# Reading a Minibinder Interface, Side Chain by Side Chain

The target is a putative restriction endonuclease domain-containing protein from Aurantimonadaceae, or possibly one domain of it.

Target sequence: MSLLEIQPFTLEEFFAWQAGQDERYELVNGFPAKMMTGASNRHDVITSNIQGELRNRLKGKPCRPFTGDGAVETFPGQIRRPDAGIDCGAFDPEGYLAAEPVVVFEVLSPSTRDFDRLRKVEEYKRVPTMRHVVVVEPKRPQVLVWSRAGEGVWEPDEIVGLDGTIRLAAVGLELPLAELYDRLTFEA

Starting minibinder, 85 residues: MKREEYYEKIKKFAEASEKMTDEEADKALDEIIEEFDKLSDEDKLIVVEAALQYMRETKHKPPYSYQASQFLDYVFSWDYDYKNR

Structure prediction before any mutation:
């Protein structure tokens, strides 16, 4: 039968292994799961716009943005890499994890299933420091913001149209949808 | 017996999806997820065991596509939610 059973990664083993890979991975139940490569320009420009808005608005403040290379431990041994996020913890330039992730952004891919979206959002909601989970629709100016209203209590806010605004009270930010979707046009 | 059947199905999906276009693999992913969703909780747990076996065997050099990773992620995410209800 099996000669040797391979054990799941520790986080330390995962990050060391990840450093030697050409592909980006998340850690799911202790095993690496390949992430999508070659995002469309639509996805990429939205992610870039989010990063630009976060960078400008957080400059000089204690919280900092992180990119899709950043890692969030959602529960022991589980690593997710959201498209963008805000870390309000102590900055460790040599570390691999967001110390206190407060906000995460997920920009949906064309093939994302509703159940996948819902399950990842529920996973982020369990992170003790998390206050906002932002889900961005790339094909329409539409954003769903989940905000923590109490322990285990989350309230959705659906913002539709380019004149809408994302409000992230936990970090004191307001992000216009027109800025997130800059350079994109939508069907009239 | 069921576990071996589920393991072989996972392995075949992972190998086949590497050879598909992204569109074809996304469609195959939708189909295997729909099949999983229709299983009883007892059978879903057997799929989790098969998925763990598959991941253990491929840990250092996963021979699988993005879509196969998404299926395994879906299965393990269901398992986490089921056990933490």
């Amino acid at each position: 039968m099996s000669l040797l059973e391979i054990q799941p990664f520790t986080l330390e083993e995962f990050f060391a292994w990840q450093a030697g890979q050409d592909e980006r991975y998340e850690l799911v139940n202790g095993f690496p799961a390949k992430m999508m490569t070659g995002a469309s320009n639509r996805h990429d420009v939205i992610t870039s716009n989010i990063q630009g808005e976060l960078r400008n608005r957080l400059k000089g403040k204690p919280c900092r943005p992180f990119t899709g290379d950043g890692a969030v431990e959602t529960f022991p041994g589980q690593i997710r890499r959201p498209d963008a996020g805000i870390d309000c913890g102590a900055f460790d330039p040599e570390g691999y994890l967001a110390a206190e992730p407060v906000v995460v952004f997920e920009v949906l891919s064309p093939s994302t299933r509703d159940f996948d979206r819902l399950r990842k959002v529920e996973e982020y909601k369990r992170v003790p420091t998390m206050r906002h989970v932002v889900v961005v629709e790339p094909k329409r100016p539409q954003v769903l913001v989940w905000s923590r209203a109490g322990e285990g209590v989350w309230e959705p806010d659906e913002i539709v149209g380019l004149d809408g605004t994302i409000r992230l009270a936990a970090v004191g930010l307001e992000l216009p949808l027109a800025e997130l979707y800059d350079r994109l046009t939508f069907e009239a | 017996m069921k576990r071996e059947e589920y393991y072989e199905k996972i392995k075949k999906f992972a190998e086949a999806s590497e050879k598909m276009t992204d569109e074809e693999a996304d469609k195959a992913l939708d189909e295997i997820i729909e099949e999983f969703d229709k299983l009883s909780d007892e059978d879903k747990l057997i799929v989790v065991e098969a998925a763990l076996q598959y991941m253990r065997e491929t840990k250092h050099k996963p021979p699988y596509s993005y879509q196969a990773s998404q299926f395994l992620d879906y299965v393990f995410s269901w398992d986490y939610d089921y056990k933490n209800r």

The site on the target combines nonpolar side chains, including F9, W17, V28 and F31, with accessible backbone around Q7 and K34. Beside these lies a charged region containing R80, R113, D116, R119 and R126.

Every structure here is computed, and every verdict on binding comes from a prediction rather than a measurement. Each step makes one or two replacements in the best design so far, called the reference, which at first is the starting design.

## 1. D26N and S69T

Binder D26, in helix 2, has no steady target contact. S69, in helix 4, rests against target A33 and K34 and hydrogen-bonds to the K34 backbone. Built into the reference, these replacements greatly loosen predicted binding and are dropped.

No reliable pose emerges. Threonine's extra methyl group may crowd the target strand, but the effects of the two replacements cannot be separated.

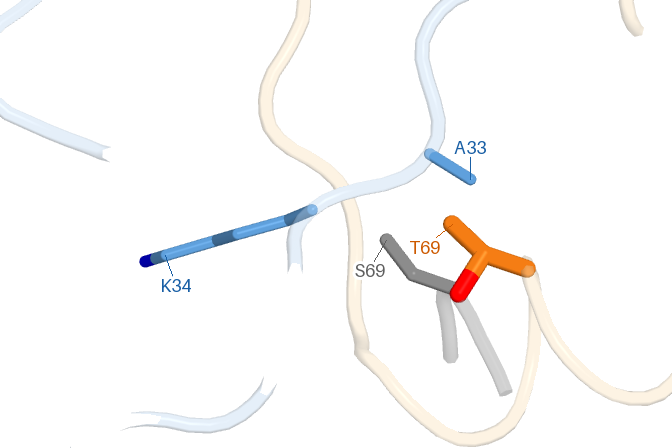
S69T beside target A33 and K34, with the old side chain gray, the new one orange and target residues blue. Here and below, any dashes link polar atoms that lie close in one sampled model; only those that persist from model to model count as bonds in the text.

## 2. H60D

H60, in the binder loop between helices 3 and 4, leans on target F9. With H60D, the binder is predicted to bind much as before, and the reference stands.

The backbone of D60 hydrogen-bonds to target W17, perhaps offsetting losses elsewhere: binder K59 leaves target I6, and binder S77 loses its hydrogen bond to target R80.

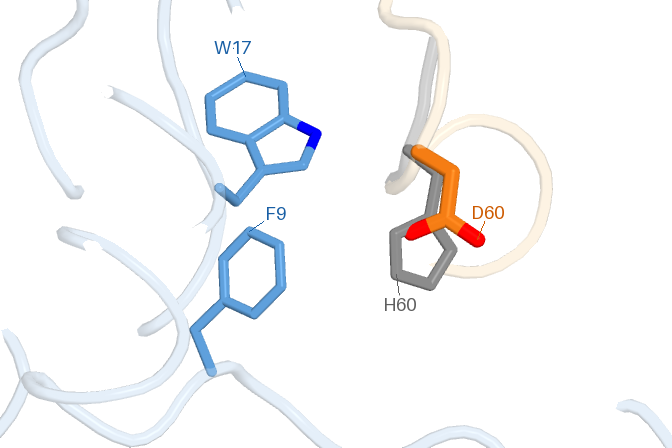
H60D with target F9 and W17.

## 3. Q70I

Q70, in binder helix 4, only grazes target K34 and D116. Set against the reference, Q70I is weaker in predicted binding and is not kept.

The pose is too uncertain to interpret. A branched, nonpolar side chain may be a poor neighbor for these charged residues.

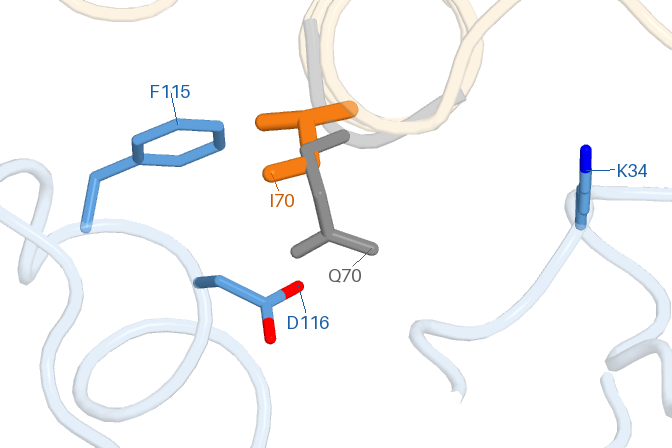
Q70I with target K34, F115 and D116.

## 4. I33W

Binder I33, in helix 2, lies against target R113. In the prediction, I33W looks like a wash, so isoleucine stays.

Tryptophan reaches target D116 as well as R113, while binder K59 loses touch with target I6. A larger ring probably gains little against such polar partners.

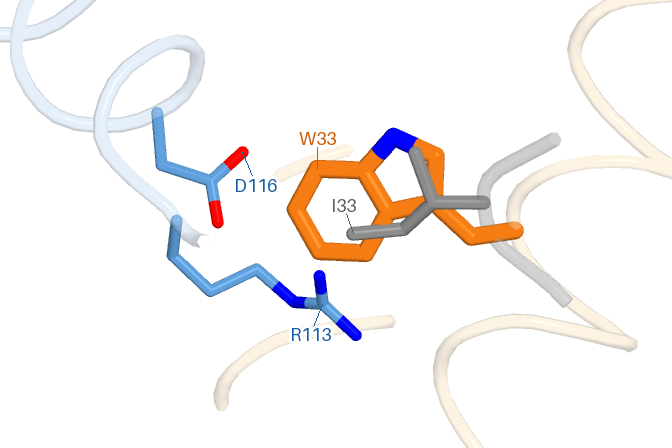
I33W with target R113 and D116.

## 5. D73F and Y80I

Both positions lie in binder helix 4. D73 touches target V28 and forms a salt bridge with R80, despite the like charge of target E26 nearby. Binder Y80 rests on target F75 and R126. According to the model, the pair likely diminishes binding sharply, and it is discarded.

There is no dependable pose to inspect. Removing the salt bridge, losing the aromatic ring at binder position 80, or both could be responsible.

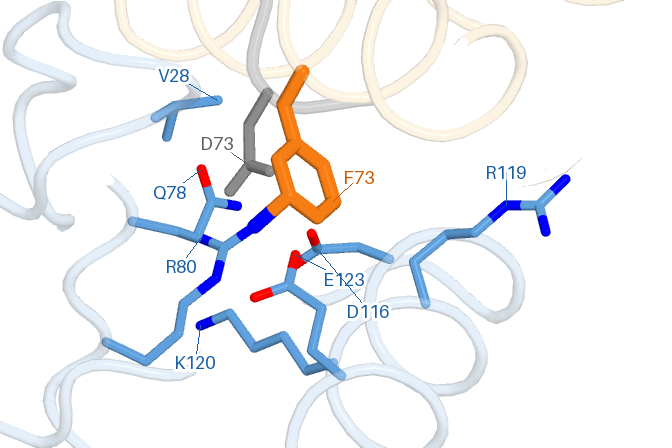
D73F with target residues including V28, R80 and R119.

## 6. R56Y

R56, in binder helix 3, contacts target F31. Engineered into the reference, R56Y preserves predicted binding, and the reference is unchanged.

Tyrosine covers target I6 as well as F31. Elsewhere, binder D30 trades its salt bridge with target R113 for a hydrogen bond to T112, so gains and losses may cancel.

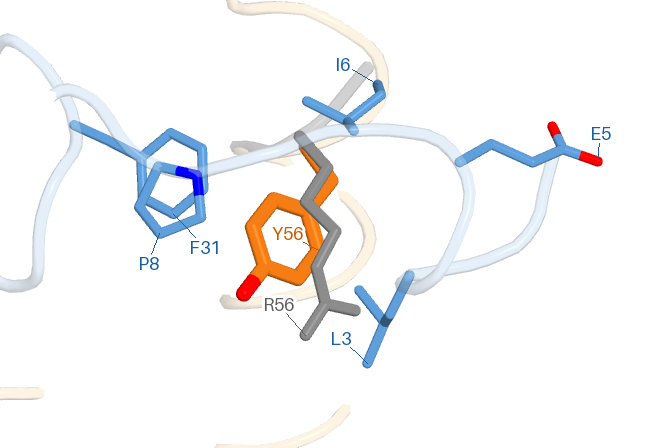
R56Y with target L3, E5, I6, P8 and F31.

## 7. H60K

Lysine now replaces the binder loop histidine that touches target F9. Carrying H60K, the binder is expected to bind about as readily as before, so histidine remains.

K60 merely brushes target W17. Since either charge is tolerated here, neither charge nor the F9 contact seems decisive.

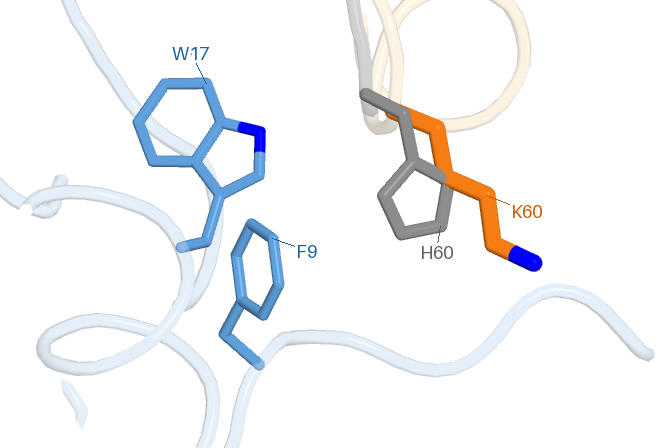
H60K with target F9 and W17.

## 8. E34L and S69E

Binder E34, in helix 2, makes no lasting target contact, whereas S69 sits on target A33 and K34 and bonds to the latter's backbone. Compared with the reference, this pair is computed to bind far more weakly and is set aside.

No trustworthy pose results. Both variants that enlarge S69 fare badly, suggesting a tight space, although each carries a second replacement that could contribute.

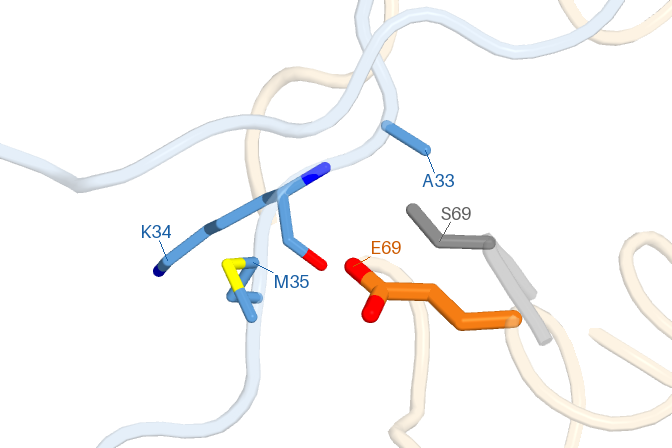
S69E with target A33, K34 and M35.

## 9. R56Y and F76M

Binder R56 touches target F31, while F76, in binder helix 4, lies over target V28 and N29. This variant looks like an improvement in predicted binding and becomes the reference.

Y56 contacts target I6 and F31, and M76 keeps the partners that phenylalanine had. Binder K59 loses target I6, and binder S77 loses its hydrogen bond to target R80. Because R56Y alone is neutral, the gain probably comes from F76M or from the combination. Flexible methionine may fit this surface better than a rigid ring.

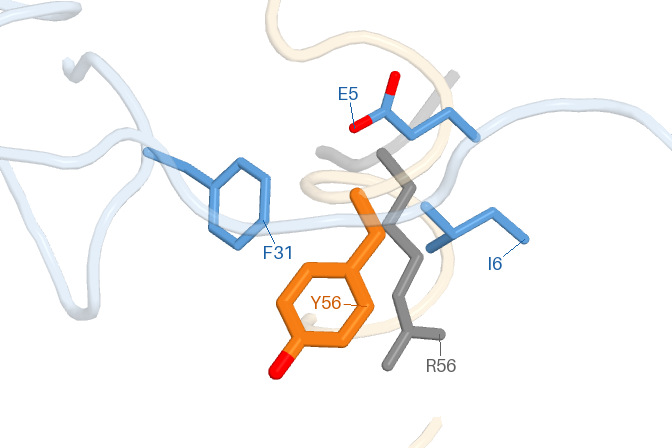
R56Y with target E5, I6 and F31.

## 10. Y66F

Y66, in binder helix 4, nestles against target M35 and M36. From what the model says, Y66F likely has little effect on binding, and it is not adopted.

Phenylalanine keeps the same partners, which suggests that the ring does the work and the hydroxyl is dispensable.

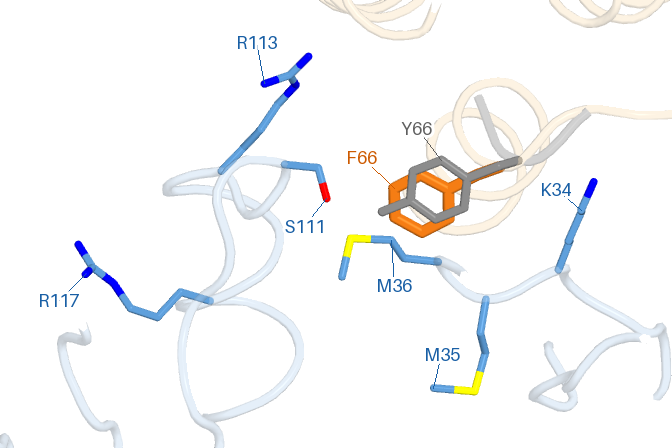
Y66F with target residues including K34, M35 and M36.

## 11. P62Y

In the reference, binder loop residue P62 fits against target W17, Y25 and P32. Introducing P62Y loosens modelled binding, so proline stays.

Tyrosine finds no stable contact. Binder P63 now meets target Y25, but binder Y56 and K59 lose target F31, and binder H60 loses target F9. Proline restricts the backbone, so it probably holds the loop in a shape that also positions its neighbors.

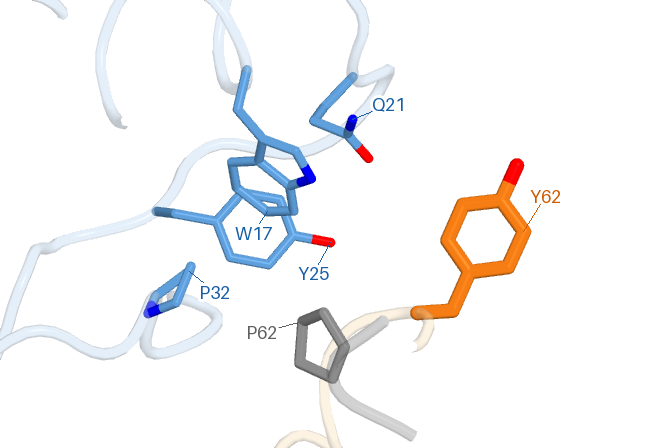
P62Y with target W17, Q21, Y25 and P32.

## 12. Y74H

Y74, in binder helix 4, only skims target R119 in the current reference. With Y74H, the binder is predicted to engage the target as before, and the reference holds.

Histidine touches target F115 and hydrogen-bonds to D116. The new bond may only repay the cost of taking both polar groups away from water.

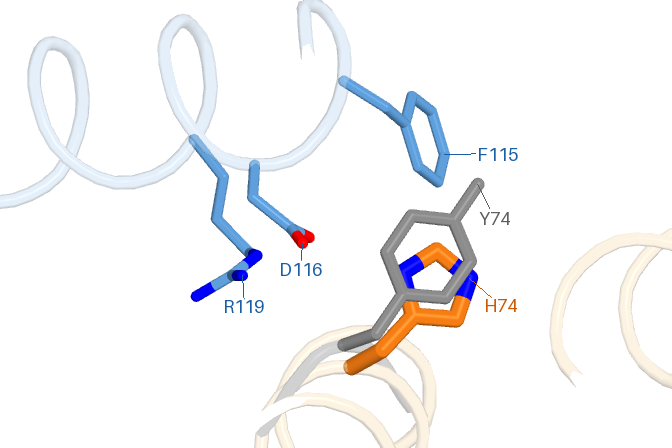
Y74H with target F115, D116 and R119.

## 13. H60G

Binder H60 currently touches target F9 and makes a backbone hydrogen bond to W17. Against the reference, H60G comes out weaker in predicted binding and is rejected.

The glycine backbone bonds to target Y25 instead, and binder P62 loses target W17. Aspartate and lysine are tolerated here in the starting design, so the likely problem is the extra freedom that glycine gives the loop.

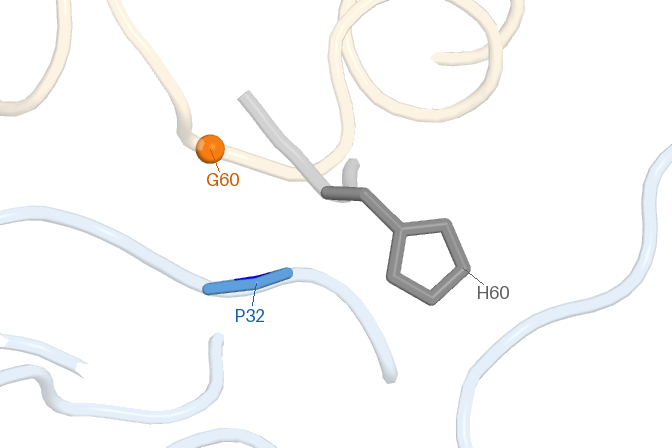
H60G with target P32, the old binder laid onto the new pose.

## 14. M55Y and Y80F

M55, in binder helix 3, presses on target F31, and binder Y80 meets target F75 and R126. In the prediction, this pair looks like a large step backward, and neither replacement is kept.

The model cannot place the binder with confidence. Tyrosine may be too bulky at position 55, or the hydroxyl at position 80 may matter, but neither change is tested alone.

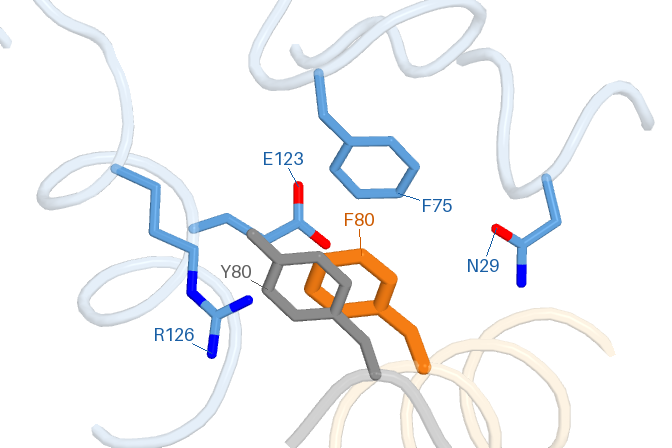
Y80F with target N29, F75, E123 and R126.

## 15. Y64K

Y64, in the binder loop, hydrogen-bonds to the backbone of target P32. The model indicates that Y64K likely enhances binding greatly, and this variant becomes the reference.

K64 bonds through its own backbone to target K34, while binder D73 comes near the like charge of target E123. These contacts do not readily explain so large a gain. Removing the ring may let the loop settle better along the target strand.

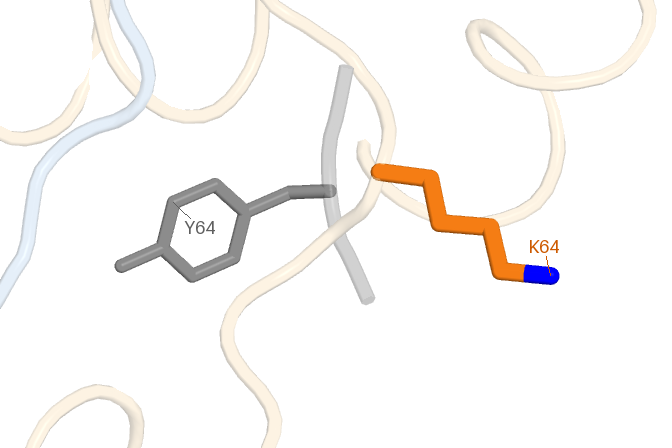
Y64K, with the old binder laid onto the new pose and no target residue close enough to draw.

## 16. D26E

Binder D26, in helix 2, now makes glancing contact with target R113. Bearing D26E, the binder is expected to bind about as well as before, so aspartate stays.

The longer glutamate touches target S111 and forms a salt bridge with R113, and binder P62 gains contact with target P32. Water screens exposed charges, which may explain why the bridge adds so little.

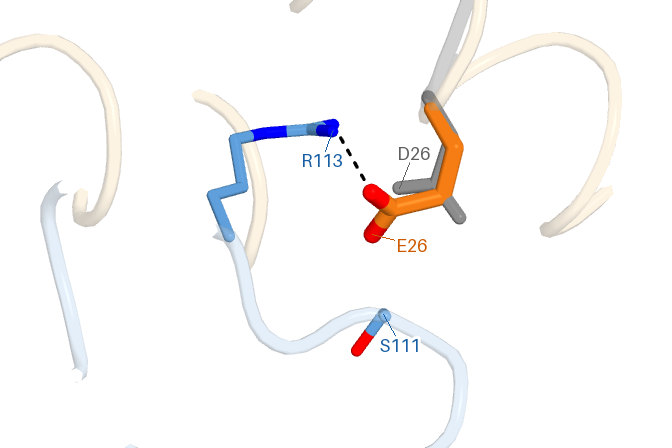
D26E with target S111 and R113.

## 17. Y56N

Y56, in binder helix 3, now lies against target M1, I6, Q7 and F31. Relative to the reference, Y56N is stronger in predicted binding and is carried forward.

Asparagine still touches target I6 and F31 and adds hydrogen bonds to the backbone of target E5 and Q7. Its short amide can both donate and accept hydrogen bonds, and it probably matches this stretch of backbone better than arginine or tyrosine does.

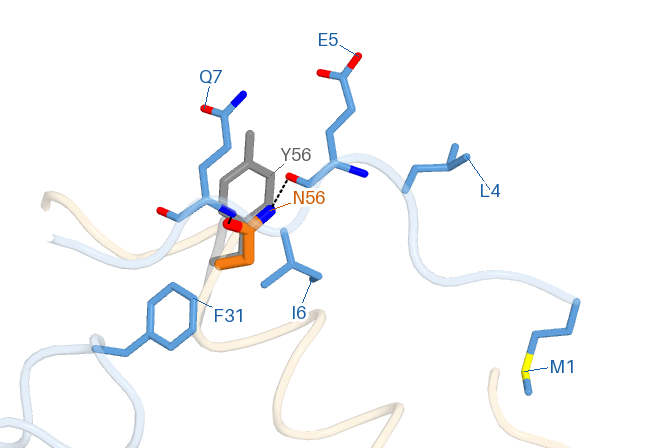
Y56N with target M1, L4, E5, I6, Q7 and F31.

## What this target wants from a binder

The highest-ranked variant is that of step 17. It differs from the start by R56N, Y64K and F76M, and its predicted binding is far stronger.

Final sequence: MKREEYYEKIKKFAEASEKMTDEEADKALDEIIEEFDKLSDEDKLIVVEAALQYMNETKHKPPKSYQASQFLDYVMSWDYDYKNR

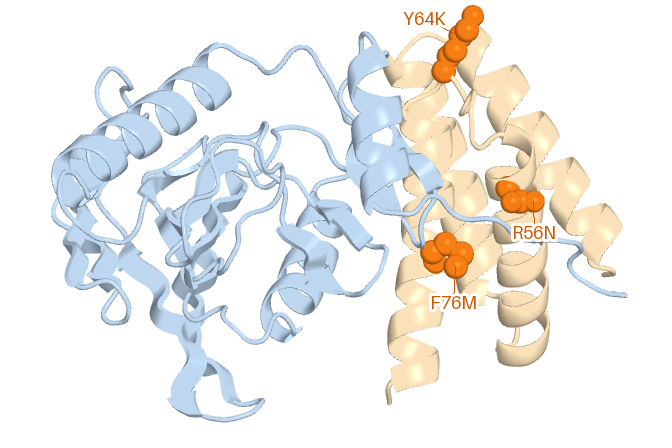
The final complex, with the target pale blue, the binder pale orange and side chains that differ from the start as orange spheres.

In binder helix 3 and the following loop, the predictions favor a mix of backbone hydrogen bonds and nonpolar contact. A small amide at 56 reaches the backbone of target E5 and Q7, while binder M55 and K59 cover target F31. Proline is preferred to tyrosine at 62, against target W17 and Y25, and lysine to tyrosine at 64. Position 60 accepts histidine or either charge.

Along binder helix 4, they favor an aromatic ring at 66 against target M35 and M36, polar glutamine at 70 near target D116, and probably a small serine at 69 and a flexible methionine at 76. Binder Y80 remains against target F75 and R126. Acidic binder residues meet the target's arginines: D30 pairs with R113, D73 with R80, and D81 with R119 and R126.

The predictions argue against glycine at binder position 60, tyrosine at 62 and isoleucine at 70. They also suggest caution at 55, 69, 73 and 80, although that evidence comes only from paired replacements. Extra contacts around target R113 and D116, made from binder positions 26, 33 or 74, bring no clear predicted gain.